# Nanobody design against the UPF0102 protein DCM51_00045

The target was the UPF0102 protein DCM51_00045 from an Actinomycetes bacterium.

Target sequence: MVPTPSHLLLGRWGEDLAASQLAALGWTILARQWRCPQGEADLIARDVDTGDLVVCEVKTRSSTRFGSPLEAITPQRMRRLQCVAYEWMRRFGHHGPVRIDAMAIIAPHDGSAVTIEHRRGLQ

Starting nanobody, numbered sequentially along the chain: EVQLVESGGGLVQPGGSLRLSCVGSGRIKISNDAGWYRQAPGQEPEFLARIKRSGDLLYADSVKGRFTISRDLAKSTVYLQMDYLKPEDTAVYYCNAIDREYDLGAWGQGTQVTVSS

Modelled complex:
């Protein structure tokens, strides 16, 4: 049995951990669950080392049986995230490279650590 | 596969002290970058302290002077010494480790700290 934080909040908990991990790297979290006509982004951040505007897709996996490889983001989803990033840039005046990252969260039921694998630059 | 196991939590009176421990094992090592966070119900995780691979220490303003992070690499353990505890410190405390080379992070399951008279 895994007496983790409330199961009702697990999805939001995962995104909070993802944001905290990026912040620990010194990144700036610009937005969470940001919506615009083109779609929604889980996280928007600025990479402190490159200056890139990063739209970060957060995906939660519930089992360690599959290991930790990130699921591929479909080309359609990738294009939508890019459109969301460009709308952010237009609205808030960011001028510079845009990057799409993904973070895979594995939250095992057996009491082992919650892990987050971060893949940079998916396209 | 990866373990970060927090211990040392419990019930303590205001003004008291606790020492939290986090033992790490597996491919994400506390020797790289390790830290402590806490979360009260309905709130986002709050950063408390971090010890970087270089040995540099970072503290949140809210706990600076009262909390001390350290680690013992031989025991694969990171510590949080908490002094002069207040009721506002009541929360679940989580250990975190980040391996920047492989862009991997890990979070423990947490240990409850309750400061109450």
């Amino acid at each position: 049995m895994v007496p983790t934080p409330s199961h009702l909040l697990l999805g939001r908990w995962g995104e909070d951990l993802a944001a905290s991990q990026l912040a620990a790297l010194g990144w700036t979290i610009l937005a969470r669950q940001w919506r615009c006509p083109q779609g929604e982004a889980d996280l928007i951040a600025r990479d402190v080392d490159t200056g890139d505007l990063v739209v970060c897709e957060v995906k939660t996996r519930s089992s360690t049986r599959f290991g930790s490889p990130l699921e591929a983001i479909t080309p359609q989803r990738m294009r939508r995230l890019q459109c969301v990033a460009y709308e952010w840039m237009r609205r808030f005046g960011h001028h510079g490279p845009v990057r799409i990252d993904a973070m895979a969260i594995i939250a095992p039921h057996d009491g082992s650590a919650v892990t987050i694998e971060h893949r940079r630059g998916l396209q | 596969e990866v373990q970060l196991v927090e211990s040392g939590g419990g019930l303590v009176q205001p003004g008291g002290s606790l020492r939290l421990s986090c033992v790490g094992s597996g491919r994400i090592k506390i020797s790289n970058d390790a830290g402590w966070y806490r979360q009260a119900p309905g709130q986002e995780p709050e950063f408390l302290a971090r010890i970087k691979r270089s040995g540099d220490l970072l503290y949140a303003d809210s706990v600076k002077g009262r909390f001390t992070i350290s680690r013992d690499l031989a025991k694969s353990t990171v510590y949080l010494q908490m002094d002069y505890l207040k009721p506002e410190d009541t929360a679940v405390y989580y250990c975190n480790a980040i391996d920047r080379e492989y862009d991997l992070g890990a979070w423990g399951q947490g240990t409850q700290v309750t400061v109450s008279s």

All structures and binding effects described here were predicted by a model, and experiments might show something different.

## 1. Proline in place of Ile28

The first step put proline in place of Ile28, a CDR1 residue with no lasting target contact. The substitution was predicted to be beneficial and became the baseline. Proline made no stable contact either, and binder Val2 lost its backbone hydrogen bond to target Ala113 and its packing against Thr115, so the contacts did not explain the gain.

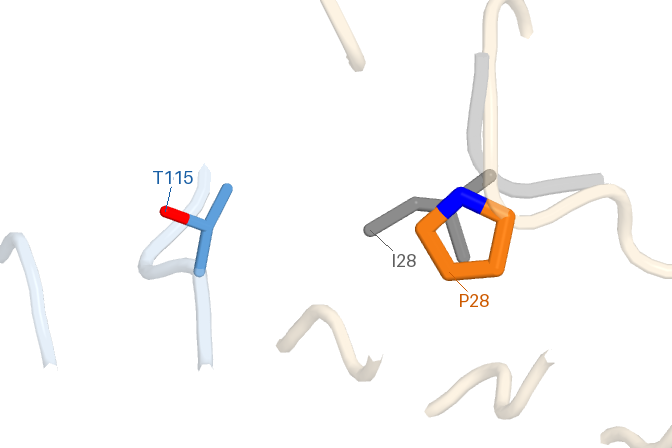
Proline (orange) in place of binder Ile28 (gray), with target Thr115 in blue. Here and below, any dashes link polar atoms that lie close in one sampled model; the description keeps to bonds found in a majority of the models.

## 2. Tryptophan in place of Arg50, isoleucine in place of Leu104

Arg50 in CDR2 only grazed target Ala24, while Leu104 in CDR3 rested against target Glu117. Replacing both was predicted to be strongly deleterious, and the baseline stood. Trp50 packed against Ala24, but Ile104 merely brushed target Gln21, Ile116 and Glu117. Looser packing by the β-branched isoleucine or the loss of arginine could have been responsible.

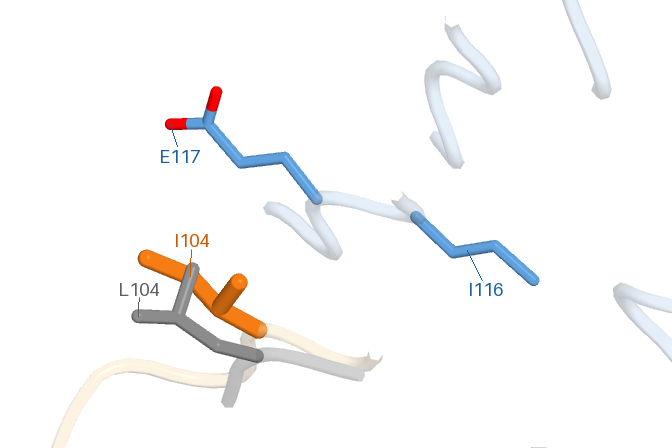
Isoleucine in place of binder Leu104, with target Ile116 and Glu117.

## 3. Glutamate in place of Leu104, leucine in place of Gly105

In CDR3, Leu104 touched target Glu117, and Gly105 formed a backbone hydrogen bond with Ile116 on the same target strand. This pair, predicted to be strongly deleterious, was dropped. The model could not place the nanobody reliably. Repulsion between the new glutamate and Glu117 was one possible cause, and a poor fit of Leu105 another.

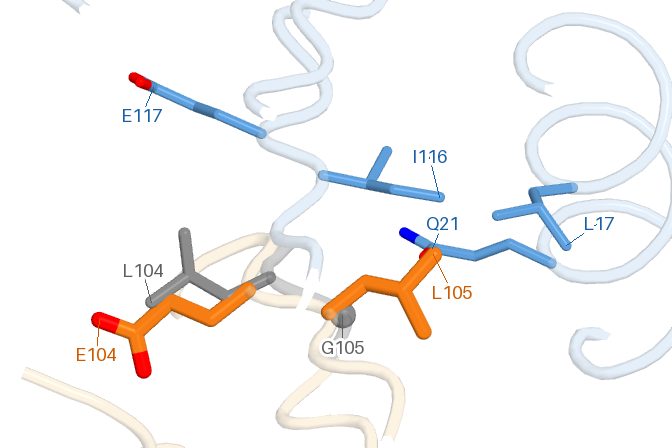
Glutamate and leucine in place of binder Leu104 and Gly105, overlaid on the baseline pose with target Leu17, Gln21, Ile116 and Glu117.

## 4. Histidine in place of Gly105

This step changed only Gly105, the backbone partner of target Ile116. Histidine was predicted to be strongly deleterious and was not kept. No dependable binding mode emerged, which suggested a sensitive position but left the cause unclear.

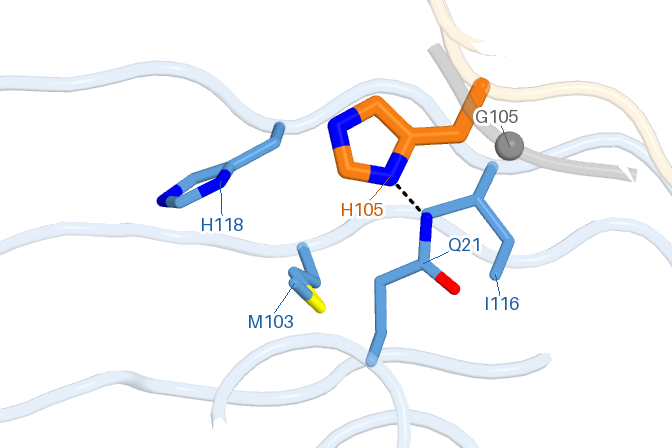
Histidine in place of binder Gly105, with target Gln21, Met103, Ile116 and His118.

## 5. Tryptophan in place of Ala106

Ala106 in CDR3 scarcely reached target Val114 and Thr115. Tryptophan here was predicted to be beneficial and joined Pro28 in the baseline. It packed against target Ala113 and Thr115, and the backbone of binder Leu104 gained a hydrogen bond to target Gln21. The broad indole ring probably covered surface that a methyl group had left exposed.

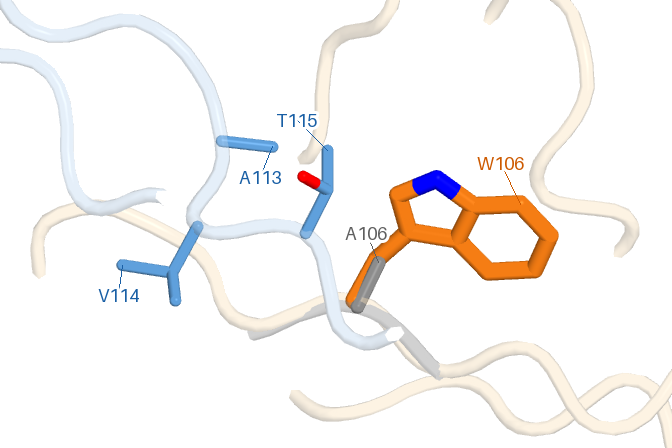
Tryptophan in place of binder Ala106, with target Ala113, Val114 and Thr115.

## 6. Leucine in place of Gly105

Gly105, still bonded to the backbone of target Ile116, was changed to leucine with no accompanying substitution. The effect was predicted to be strongly deleterious, leaving the baseline unchanged. The nanobody again lacked a reliable pose, so leucine alone may have been enough to cause the result in step 3.

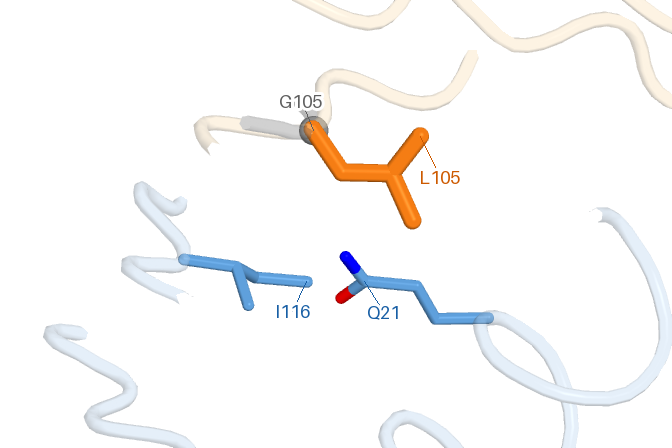
Leucine in place of binder Gly105, with target Gln21 and Ile116.

## 7. Tyrosine in place of Gly105

Next, tyrosine replaced the same glycine opposite target Ile116. It was predicted to be neutral, so the baseline kept glycine. Tyr105 preserved the backbone bond, packed against target Gln21, Leu25, Met103, Ile116 and His118, and hydrogen-bonded to His118. Bulk alone therefore could not explain the histidine and leucine results; shape and hydrogen bonding probably mattered.

Binder Asn96 gained a hydrogen bond to target Gln21, and binder Ile98 shifted from Gln21 to Ala24 and Leu25. However, framework Tyr37 and Pro45 lost their packing against target Ser20 and Asp16, which may have offset these gains.

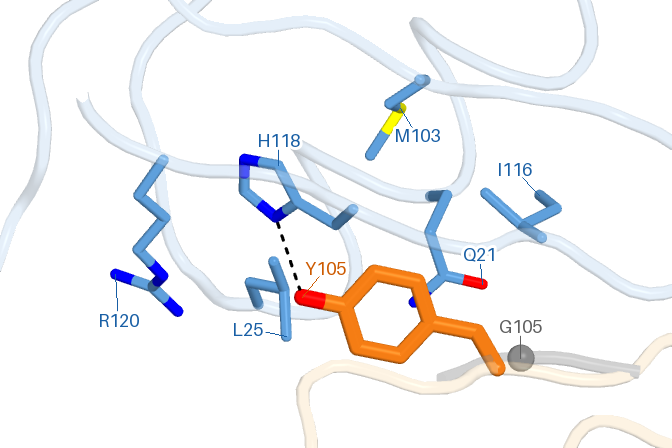
Tyrosine in place of binder Gly105, with target Gln21, Leu25, Met103, Ile116 and His118.

## 8. Lysine in place of Arg50

Binder Arg50 made only glancing contact with target Ala24. Lysine was predicted to be strongly deleterious and was discarded. It hydrogen-bonded to the Ala24 backbone, and binder Trp107 gained packing against target Ile116, but binder Tyr37 and Trp106 lost theirs against target Ser20 and Ala113. These mixed changes did not clearly explain so large a penalty.

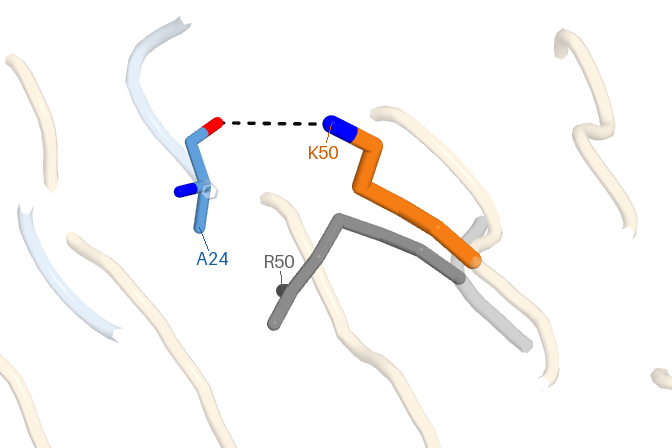
Lysine in place of binder Arg50, with target Ala24.

## 9. Phenylalanine in place of Leu104

Binder Leu104 lay against target Glu117, with its backbone bonded to target Gln21. The substitution was predicted to be deleterious, and leucine stayed. Phenylalanine still touched Glu117, but Gln21 lost both that bond and its contact with binder Ile98, while binder Trp107 gained packing against target Ile116. The larger ring may have nudged CDR3 away from the target helix.

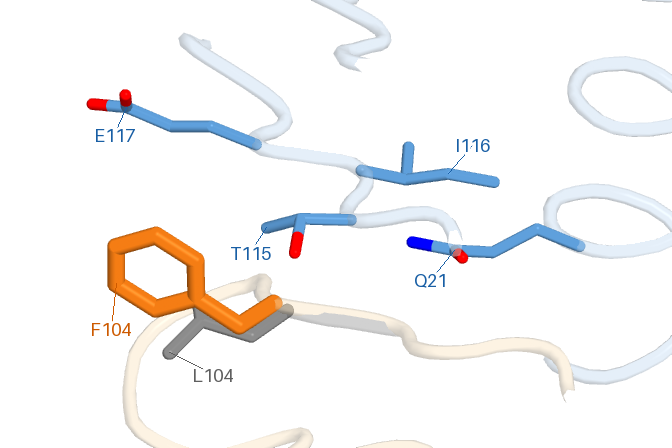
Phenylalanine in place of binder Leu104, with target Gln21, Thr115, Ile116 and Glu117.

## 10. Proline in place of Ile98

Ile98 in CDR3 leaned on Gln21 in the target helix. Predicted to be strongly deleterious, proline was not carried forward. The model found no trustworthy pose. Proline restricts the backbone and lacks an amide hydrogen, so it may have distorted the base of the loop.

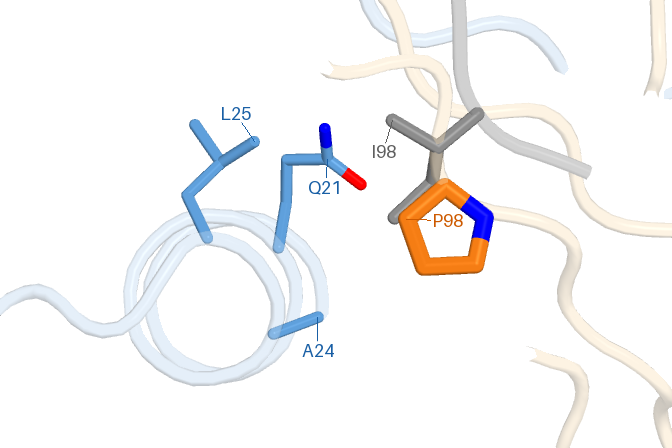
Proline in place of binder Ile98, with target Gln21, Ala24 and Leu25.

## 11. Valine in place of Ala34, tyrosine in place of Gly105

Ala34 in CDR1 had no persistent target contact, and Gly105 had only its backbone bond to target Ile116. Together the substitutions were predicted to be beneficial, and both entered the baseline. Tyr105 bridged the target's helix and strands as in step 7, with the same gains at binder Asn96 and Ile98 and the same framework losses. Binder Glu44 also no longer sat near the like-charged target Asp16.

Because tyrosine alone had been neutral on this baseline, Val34 appeared to tip the balance. It made no stable target contact and may have acted indirectly, perhaps by supporting CDR3.

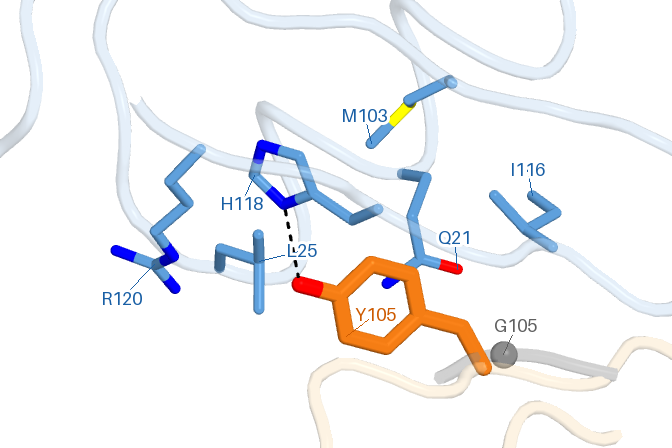
Tyrosine in place of binder Gly105, with target Gln21, Leu25, Met103, Ile116 and His118.

## 12. Glutamate in place of Asp56, alanine in place of Tyr105

Asp56 in CDR2 made no lasting contact, whereas Tyr105 touched target Gln21, Leu25, Met103, Ile116 and His118. The baseline held, as this step was predicted to be strongly deleterious. Ala105 retained only the backbone bond and packing against Gln21, and Glu56 added no contact. Losing the ring was the likelier cause, although neither substitution was tested alone.

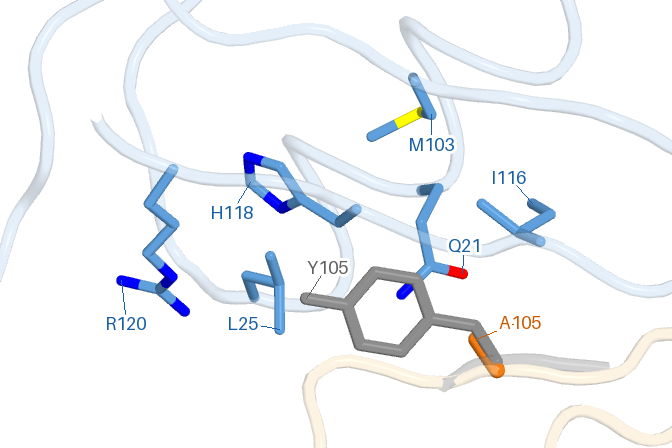
Alanine in place of binder Tyr105, with target Gln21, Leu25, Met103, Ile116 and His118.

## 13. Glycine in place of Tyr105, alanine in place of Trp106

Binder Tyr105 spanned the target's helix and strands, and Trp106 covered target Ala113 and Thr115. Restoring both starting residues was predicted to be strongly deleterious, so the aromatics remained. Gly105 kept only its backbone bond, and Ala106 hardly met the target. Binder Asn96 lost its bond to target Gln21, and binder Glu44 again approached target Asp16. The combined loss of packing probably drove the penalty.

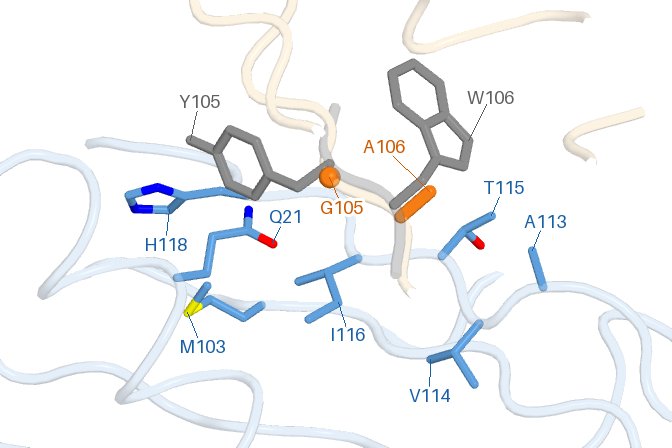
Glycine and alanine in place of binder Tyr105 and Trp106, with target Gln21, Ala113, Thr115, Ile116 and His118.

## 14. Asparagine in place of Ile98, threonine in place of Asp103

Binder Ile98 packed against target Ala24 and Leu25. Asp103, also in CDR3, touched target His118 and formed a salt bridge with Arg120. The pair was predicted to be deleterious and was set aside. Asn98 traded its packing for a hydrogen bond to target Gln21, and Thr103 kept only a backbone bond to His118. New hydrogen bonds from binder Arg50 to Ala24, and from binder Tyr102 and Tyr105 to Arg120, apparently did not compensate.

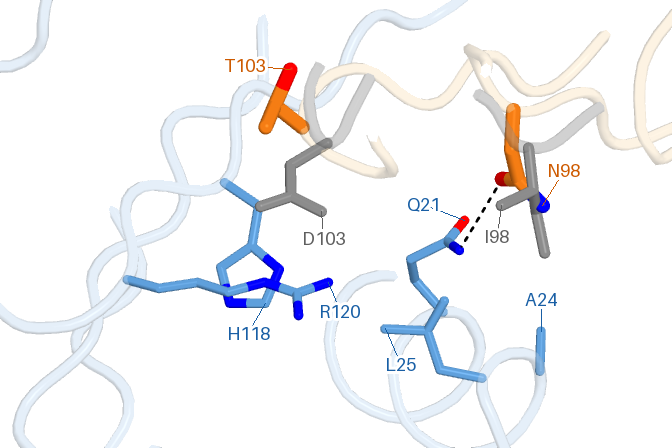
Asparagine and threonine in place of binder Ile98 and Asp103, with target Gln21, Ala24, Leu25, His118 and Arg120.

## 15. Glycine in place of both Ile30 and Tyr105

Ile30 in CDR1 had no regular target contact, while Tyr105 lay between target Leu25 and His118, among other residues. This combination was predicted to be deleterious and was not adopted. Gly30 stayed out of the interface. The ring's contacts disappeared, as did those of binder Asn96 and Ile98 with the target helix, probably outweighing the restored packing of framework Tyr37 and Pro45. A contribution from Gly30 could not be excluded.

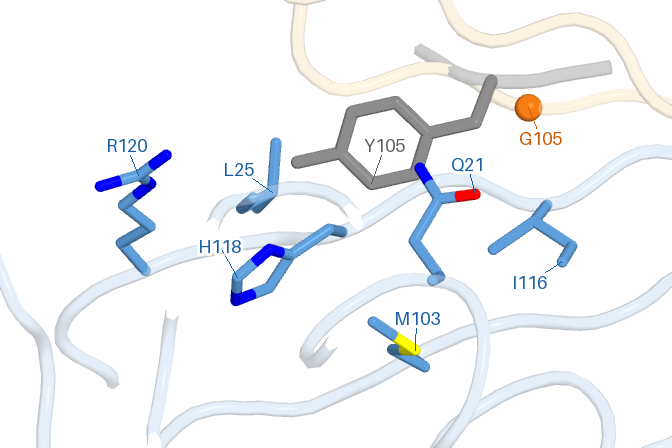
Glycine in place of binder Tyr105, with target Gln21, Leu25, Met103, Ile116 and His118.

## 16. Glycine in place of Asp103, alanine in place of Tyr105

Binder Asp103 paired with the charge of target Arg120, and both it and Tyr105 touched target His118. Changing the two was predicted to be strongly deleterious, and the baseline was retained. At these positions only the backbone bonds to target His118 and Ile116 survived, suggesting that strand pairing needed side-chain support.

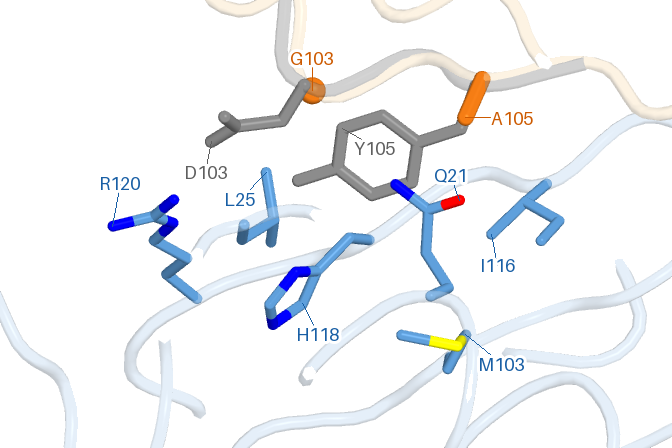
Glycine and alanine in place of binder Asp103 and Tyr105, with target Gln21, Leu25, Ile116, His118 and Arg120.

## Final design and what the predictions favored

The best design came from step 11 and carried Pro28, Val34, Tyr105 and Trp106. It was predicted to be far better than the start, with a confidently modelled interface.

Final sequence: EVQLVESGGGLVQPGGSLRLSCVGSGRPKISNDVGWYRQAPGQEPEFLARIKRSGDLLYADSVKGRFTISRDLAKSTVYLQMDYLKPEDTAVYYCNAIDREYDLYWWGQGTQVTVSS

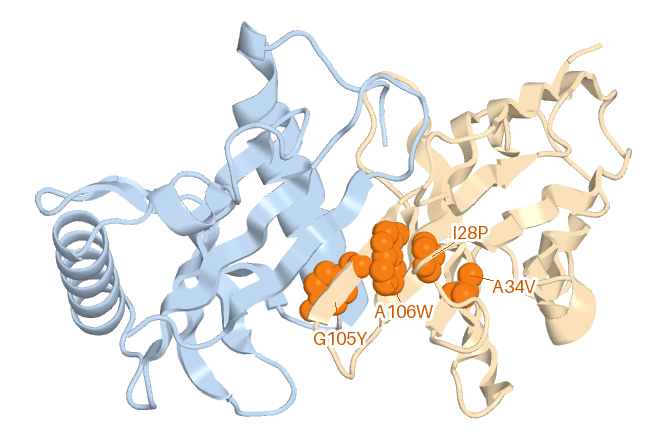
The final complex, with the target pale blue, the binder pale orange and the substituted side chains as orange spheres.

The predictions favored a binder whose residues 103, 105 and 107 paired through the backbone with target His118, Ile116 and Val114. Along this stretch, the preferred side chains were aspartate at 103 facing target Arg120, leucine at 104 against Glu117, tyrosine at 105 bridging helix and strands, and tryptophan at 106 over Ala113 and Thr115. Tyrosine's advantage appeared only alongside binder Val34. The target helix was met by the binder's hydrophobic Ile98, with Asn96 and Trp107 hydrogen-bonding to target Gln21.

In the binder, the predictions disfavored leucine or histidine at 105, proline at 98, phenylalanine at 104 and lysine at 50. They also disfavored every tested combination that removed Asp103 or shrank Tyr105.